# Designing a nanobody against a HicA family toxin

The target is a type II toxin-antitoxin system HicA family toxin from Aphanothecaceae.

Target sequence: MNYPKIRYRELEKVILSLNFISLSTEGTQKVFEHPSGALIILPDYSENQEVSPTHIAAIARILDEFNIMNKLDFETFLENSLSFSTK

Starting nanobody, numbered sequentially: DVQLVESGGGLVHPGGSLRLSCAASGRTSSITAYGWFRQAPGKDREFVAAITNRGGYTYYADSVQGRFTISRDNDKNSVYLQMNSLKPEDTAVYYCAALERSYDKGRRKPTFYWGRGTQVTVSS

In silico complex, binder last:
């Protein structure tokens, strides 16, 4: 799977659209929790910073393992979201 | 090919509601998502909302989040936009769009199909 280039601002909106909530932390990490118990932890990205493909792949794995969205659907969802926002 | 026909536009007071419909026909099997865009006079066309065919996942522009709801009826091959709490700045021509995924030389390339649009006017 080849994920599109995505900035943190865009990825955060995608995560929140899947019913995650942002959690406050004492550190600089970005932490999101889903009602299923899934947890996404990312480093301190700035809004416009491109997200590493490694972190995108980790999110895809978490979504699939917790039955939130399978990996193929996640790849397509990212592509569609970016296509719509840049059109 | 894919044809899209919008309906449901009209004139409404601020705070009111409208429901837009989009009927899709033709070769729809390769469509991966449907969406709505809008264009106000003198402004660029902007994204409003989208829904995926698989899983029904939705995505919204910040300006409409919480007020608009996109939905799909697979049986009728139709897409809807429920617009609540309308504001004068929502005045625009609303276009239905369909997104097809294709490859060109090993790269994925989006192709959009567009309807003719339906006018929504929110008069203060």
């Amino acid at each position: 799977m080849n994920y599109p280039k995505i900035r943190y601002r865009e990825l955060e909106k995608v995560i929140l659209s899947l019913n995650f909530i942002s959690l406050s932390t004492e550190g600089t990490q970005k932490v999101f929790e889903h009602p299923s118990g899934a947890l996404i932890i990312l480093p301190d990205y700035s809004e416009n910073q491109e997200v590493s493909p490694t972190h995108i792949a980790a999110i895809a794995r978490i979504l699939d393992e917790f039955n939130i969205m399978n990996k193929l659907d996640f790849e397509t969802f990212l592509e569609n979201s970016l296509s719509f926002s840049t059109k | 090919d894919v044809q899209l026909v919008e309906s449901g536009g009209g004139l409404v007071h601020p705070g009111g509601s409208l429901r837009l419909s989009c009927a899709a026909s033709g070769r729809t099997s390769s469509i991966t998502a449907y969406g709505w865009f809008r264009q106000a006079p003198g402004k660029d066309r902007e994204f409003v909302a989208a829904i995926t065919n698989r899983g029904g996942y939705t995505y919204y522009a910040d300006s409409v989040q919480g007020r608009f709801t996109i939905s799909r009826d697979n049986d009728k091959n139709s897409v809807y936009l429920q617009m609540n709490s309308l504001k004068p700045e929502d005045t625009a021509v609303y276009y239905c769009a369909a997104l097809e995924r294709s490859y060109d030389k090993g790269r994925r390339k989006p192709t959009f199909y567009w309807g003719r649009g339906t006018q929504v006017t929110v008069s203060s």

All structures and binding effects here are predicted by computation, not measured.

## CDR3 and the neighboring loops

Step 1 changes the binder's Y to L at position 34, R to S at 108 and F to I at 112. Y34 grazes target F84, R108 forms salt bridges with target E75 and E79, and F112 rests against target S83, F84 and K87. Is affinity predicted to go up or down?

Prediction: Down. No reliable binding pose emerges. Losing a positive charge and an aromatic contact could both matter.

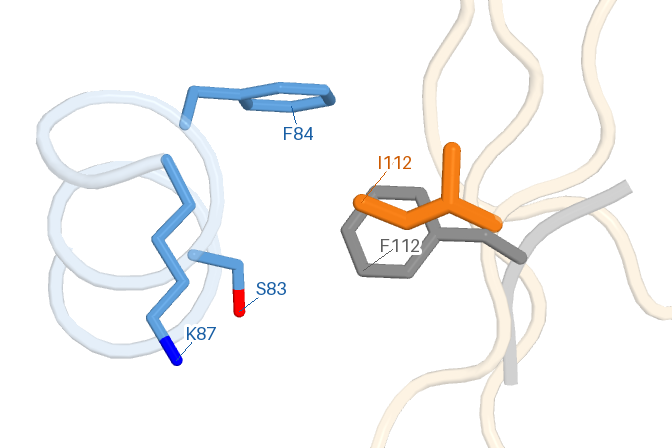
F to I at position 112 beside target S83, F84 and K87, with the old side chain gray, the new one orange and target residues blue. Each close-up shows one of several predicted models, with close polar atoms joined by dashes; the description keeps to bonds found in a majority of the models.

Step 2 changes T to R at position 58, R to E at 108 and F to Y at 112. Binder T58 only brushes target S17 and F77; the other two contact the target as above. Does this weaken modelled binding?

Prediction: Yes, and the pose is uncertain. A glutamate facing target E75 and E79 may be repelled.

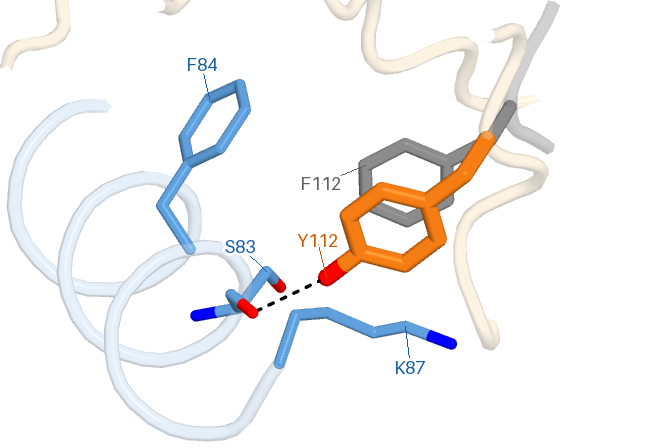
F to Y at position 112, with target S83, F84 and K87.

Step 3 changes T to F at position 32, Y to F at 34 and Y to W at 57. Binder T32 hydrogen-bonds to target N80, and Y34 grazes target F84. Binder Y57 lies against target L18, M69 and F77 and hydrogen-bonds to the I68 backbone. Should this variant bind more tightly or more loosely than the running best?

Prediction: More loosely, without a dependable pose. Phenylalanine cannot make threonine's hydrogen bond, which may contribute.

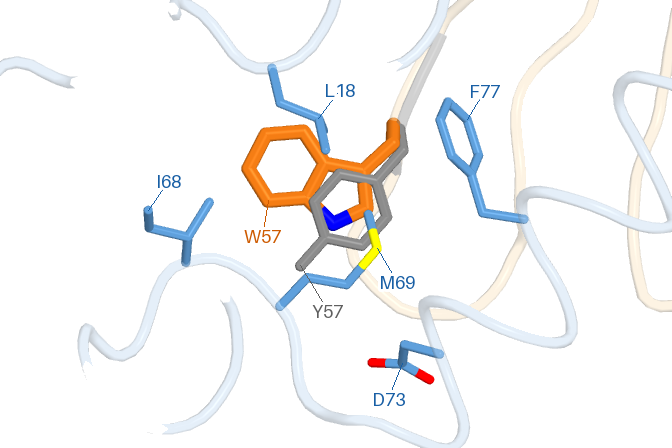
Y to W at position 57, overlaid on the earlier design's pose, with target L18, I68, M69 and F77.

Step 4 changes R to S at position 54, R to L at 108 and F to I at 112. Binder R54 forms a salt bridge with target D73, R108 pairs with the two glutamates, and F112 covers target F84. Which way does computed affinity move?

Prediction: Down. The binder's placement is unclear, plausibly because two charged anchors disappear along with a ring.

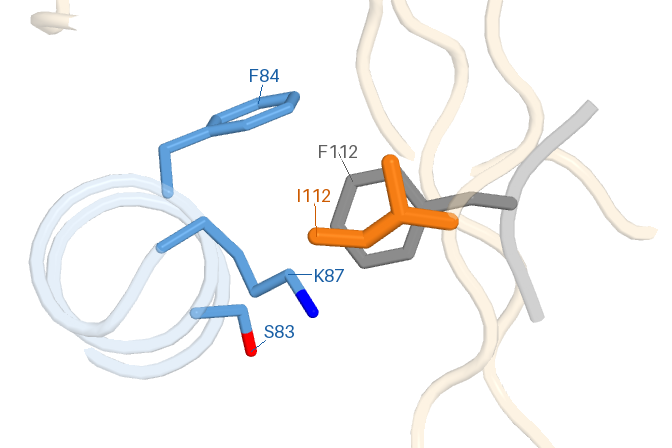
F to I at position 112, near target S83, F84 and K87.

Step 5 changes R to K at position 54, R to H at 101 and F to Q at 112. The binder's arginines pair with target D73 and E79 respectively, while F112 meets target S83, F84 and K87. Is binding expected to weaken?

Prediction: Yes, again with no trustworthy pose. Lysine keeps its charge, but histidine is mostly neutral and glutamine is a polar substitute for a hydrophobic ring. The starting design remains the running best.

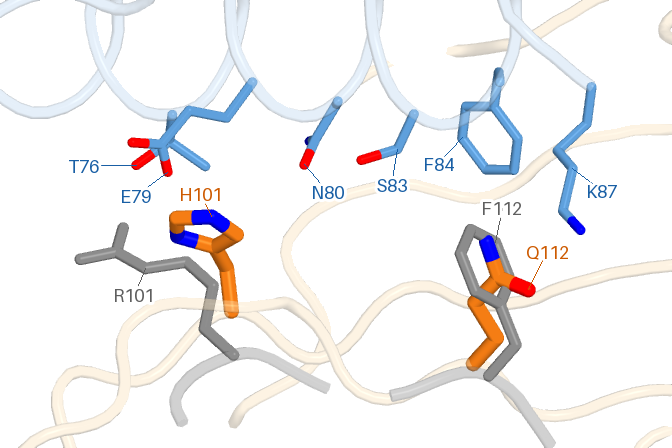
R to H at position 101 and F to Q at 112, with target E79, N80, S83, F84 and K87.

## Facing the target's 77–84 helix

Step 6 changes A to W at position 50, R to K at 108 and P to K at 110. Binder A50 touches only target F84, R108 bridges to target E75 and E79, and P110 skims target S83. Is the modelled grip tighter or looser?

Prediction: Tighter, and all three changes carry forward. Binder W50 spans target F77, N80, S81 and F84, K108 keeps the E79 salt bridge, and K110 hydrogen-bonds to S83. Elsewhere, contacts shift, and binder T32 loses its bond to target N80. Tryptophan probably fills space that alanine left empty, though its contribution is not isolated.

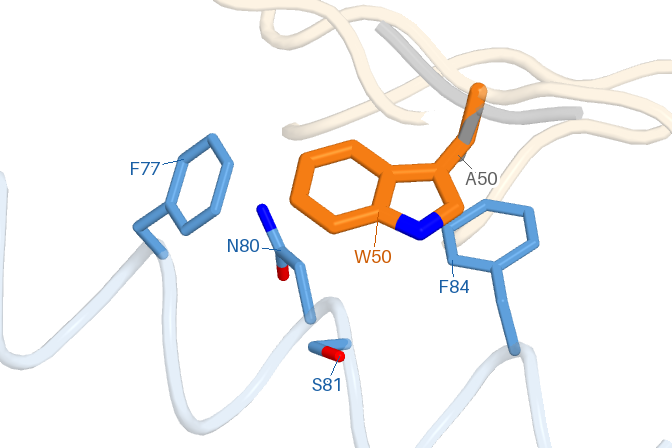
A to W at position 50, with target F77, N80, S81 and F84.

Step 7 changes Y to F at position 59 and R to Y at 101. Binder Y59 now contacts target K13, V14, S17 and F77, while R101 has a salt bridge to target E79 and a hydrogen bond to N80. Does predicted affinity rise or fall?

Prediction: It rises, and both changes stay. Binder F59 keeps its partners except V14. Y101 lies against target E79 and hydrogen-bonds to its backbone and to S83, while binder L99 gains contact with target N80. Packing and hydrogen bonds may outweigh the lost salt bridge, but either change could be responsible.

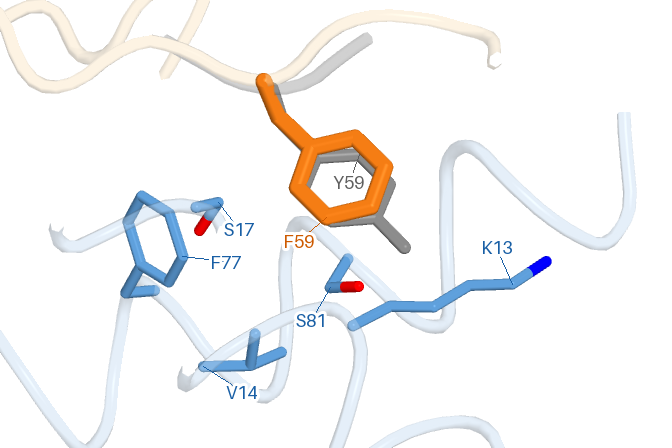
Y to F at position 59, with target K13, V14, S17 and F77.

Step 8 changes only T to S at position 32. Binder T32 now makes just glancing contact with target T76 and N80. Does removing its methyl group weaken computed binding?

Prediction: No, it strengthens it, giving a new running best. Binder S32 restores the hydrogen bond to target N80. The smaller side chain probably positions its hydroxyl more easily.

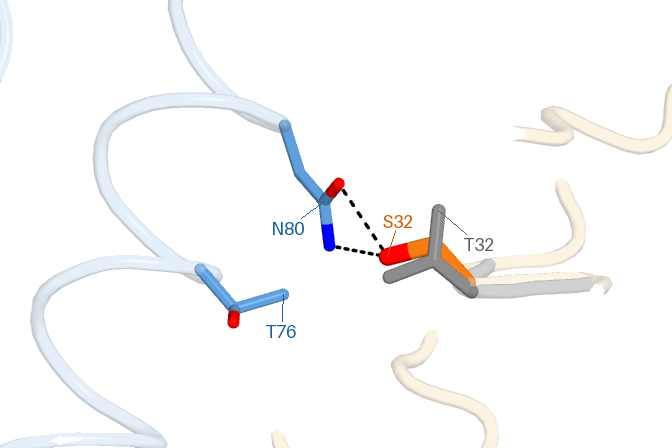
T to S at position 32, with target T76 and N80.

Step 9 changes only F to I at position 112, where the binder's ring sits against target S83, F84 and K87. Should the variant bind more tightly or more loosely?

Prediction: Far more loosely. Binder I112 merely grazes target S83, and binder F37 loses contact with target K87. Hydrophobicity alone seems insufficient: this site appears to need the ring's reach and flat face.

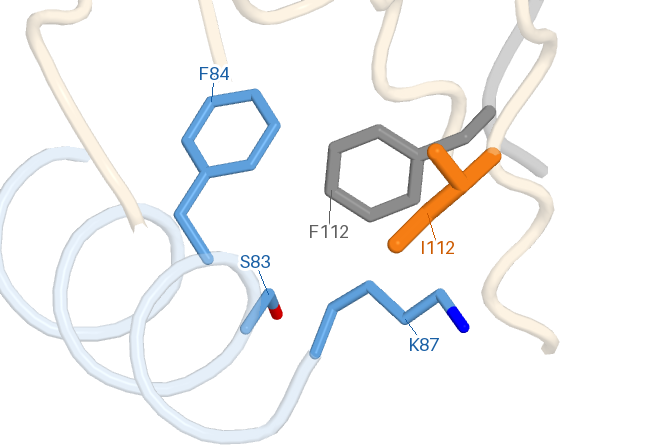
F to I at position 112, shown with target S83, F84 and K87.

## CDR2 and its surroundings

Step 10 changes Y to N at position 34 and F to L at 59. Binder Y34 grazes target F84, and F59 contacts target K13, S17 and F77. Does modelled affinity go up or down?

Prediction: Down. Binder N34 still grazes target F84, while L59 trades target K13 for V14. Leucine may fit less well, or Y34 may support the binder's own fold.

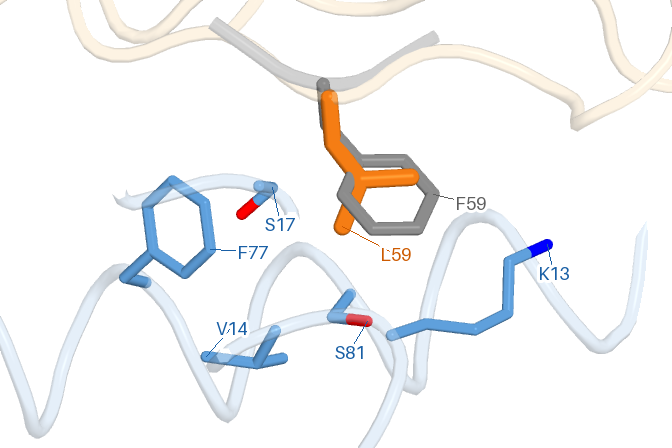
F to L at position 59, with target K13, V14, S17 and F77.

Step 11 changes S to N at position 32 and Y to W at 57. Binder S32 hydrogen-bonds to target N80, and Y57 rests on target M69, D73 and F77. Is binding predicted to weaken?

Prediction: Yes. Binder N32 keeps the bond, and W57 adds target L18, I68 and a hydrogen bond to D73. However, binder Y101 loses its bond to the target's E79 backbone, so the larger residues may disturb the fit elsewhere.

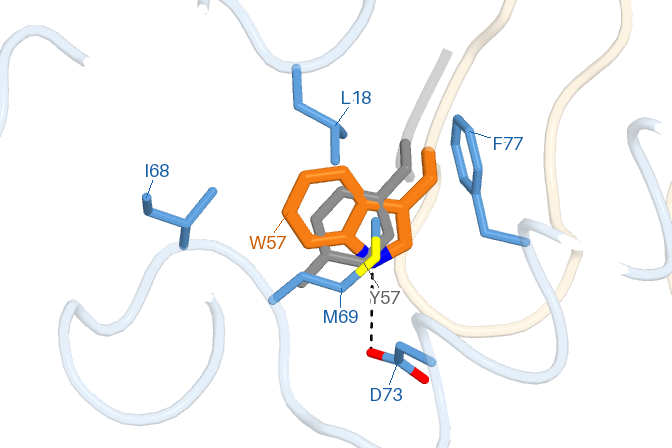
Y to W at position 57, with target L18, I68, M69, D73 and F77.

Step 12 changes Y to N at position 34, which grazes target F84, and Y to W at 57, which meets target M69, D73 and F77. Is the expected binding tighter or looser than the running best's?

Prediction: Looser. Binder W57 additionally reaches target L18, and binder K110 and W114 engage target S83 and K87. These gains do not explain the decline.

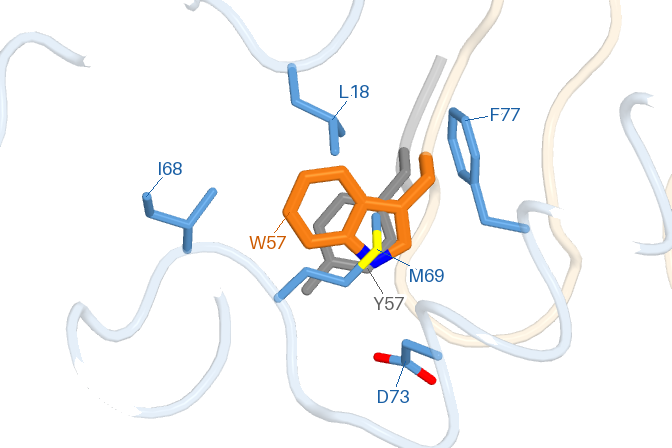
Y to W at position 57, beside target L18, M69, D73 and F77.

Step 13 combines Y to N at position 34, Y to W at 57 and F to L at 59. The first old ring skims target F84, while the other two share target F77. Where does computed affinity go?

Prediction: Down. Binder W57 gains target L18 and I68 but loses D73, and L59 adds target V14. The contacts single out no cause.

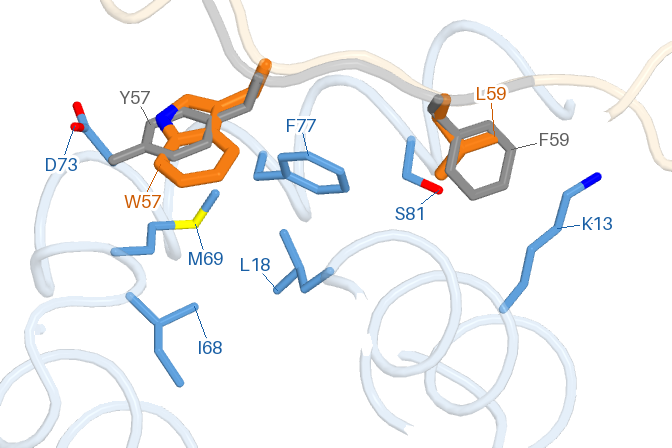
Y to W at position 57 and F to L at 59, with target K13, L18, I68, M69, D73 and F77.

Step 14 changes W to E at position 50, Y to V at 57 and K to H at 110. Binder W50 covers target F77, N80, S81 and F84, Y57 contacts target M69, D73 and F77, and K110 now just brushes target S83. Does modelled binding weaken?

Prediction: Yes, greatly, and no convincing pose remains. Removing two rings and placing a charge between the target's phenylalanines probably undermines the hydrophobic center.

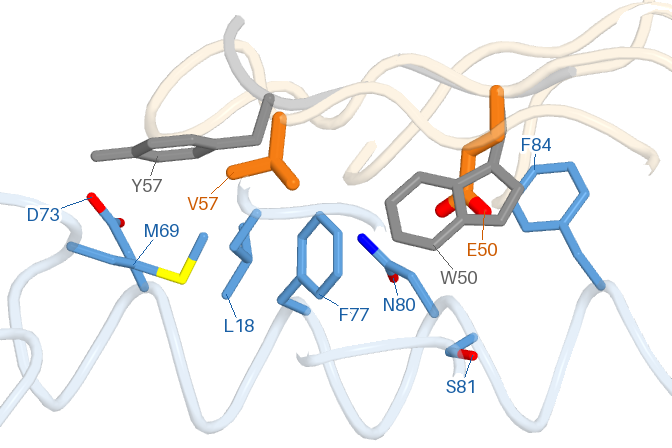
W to E at position 50 and Y to V at 57, overlaid on the earlier design's pose, with target M69, F77, N80 and F84.

Step 15 changes S to N at position 32, Y to W at 57 and E to T at 100. Binder S32 bonds to target N80, Y57 meets target M69, D73 and F77, and E100 has no lasting partner on the target. Should binding be tighter or looser?

Prediction: Looser. Binder N32 and W57 hydrogen-bond to target N80 and D73, and T100 stays unengaged. Binder Y101 loses its bonds to target E79 and S83, and L99 leaves S83, suggesting that CDR3 sits less well.

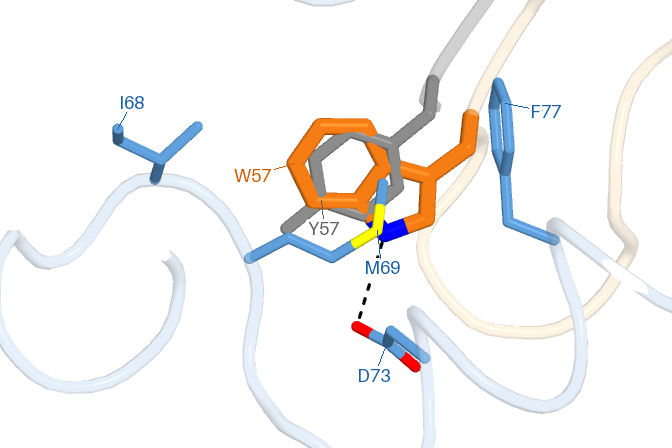
Y to W at position 57, with target I68, M69, D73 and F77.

Step 16 changes S to N at position 32, the partner of target N80, and F to L at 59, which faces target K13, S17 and F77. Does predicted affinity climb or drop?

Prediction: It drops. Binder N32 keeps its bond, L59 swaps target K13 for V14, and Y101 loses both bonds again. Every variant with N32 loses the bond to the target's E79 backbone, hinting that asparagine displaces CDR3.

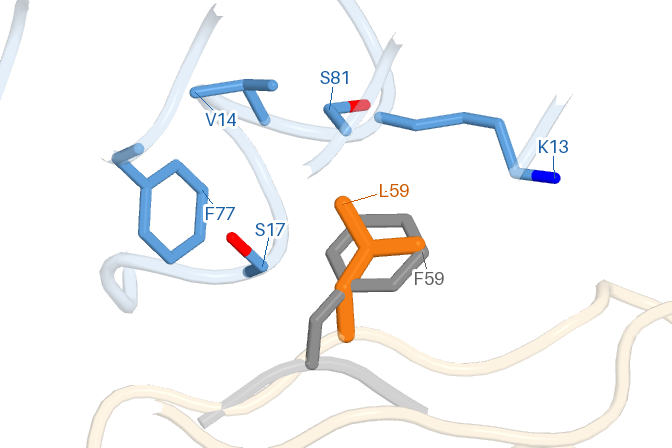
F to L at position 59, near target K13, V14, S17 and F77.

Step 17 changes T to L at position 58 and F to W at 59. Binder T58 brushes target S17 and F77, and F59 lies against both and K13. Is binding expected to weaken?

Prediction: Yes, greatly. Binder L58 only skims target F77, while W59 keeps the old partners and adds target V14. Crowding is possible, but the contacts do not explain so large a loss.

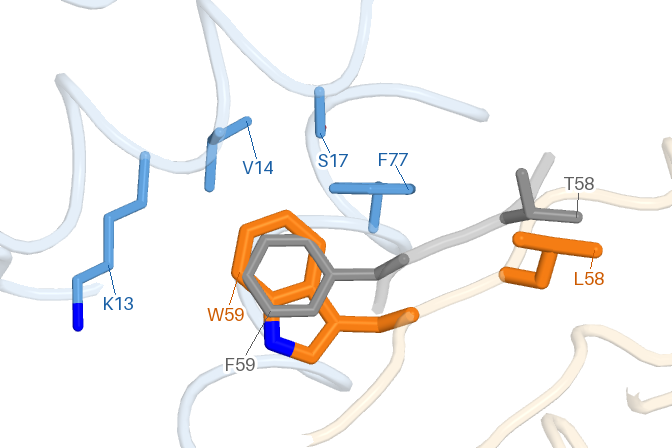
F to W at position 59 and T to L at 58, with target K13, V14, S17 and F77.

## The interface as a whole

The best design comes from step 8 and carries S32, W50, F59, Y101, K108 and K110. It is predicted to bind far better than the start, with moderate confidence in its modelled interface.

Its sequence: DVQLVESGGGLVHPGGSLRLSCAASGRTSSISAYGWFRQAPGKDREFVAWITNRGGYTFYADSVQGRFTISRDNDKNSVYLQMNSLKPEDTAVYYCAALEYSYDKGRKKKTFYWGRGTQVTVSS

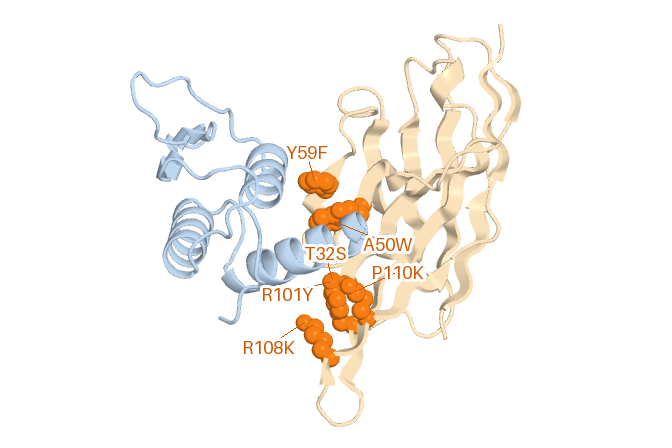
The final complex, with the target pale blue, the binder pale orange and side chains that differ from the start as orange spheres.

The predictions favor aromatic cover for target F77 and F84: binder W50 spans both, Y57 and F59 meet F77, and F37, F47 and F112 surround F84. Around this center, they favor a small hydroxyl at binder position 32 for target N80, tyrosine at 101 for target E79, N80 and S83, and positive charges at 54 and 108 for target D73 and E79. The single changes give the firmest evidence: serine over threonine at 32, and phenylalanine over isoleucine at 112.

They disfavor combinations that remove those charges, put an acid at 50 or 108, or introduce asparagine at 32 or 34, tryptophan at 57, or leucine or tryptophan at 59. None of these was tried alone, but together they suggest that preserving the fit along the target's helix matters more than adding contacts.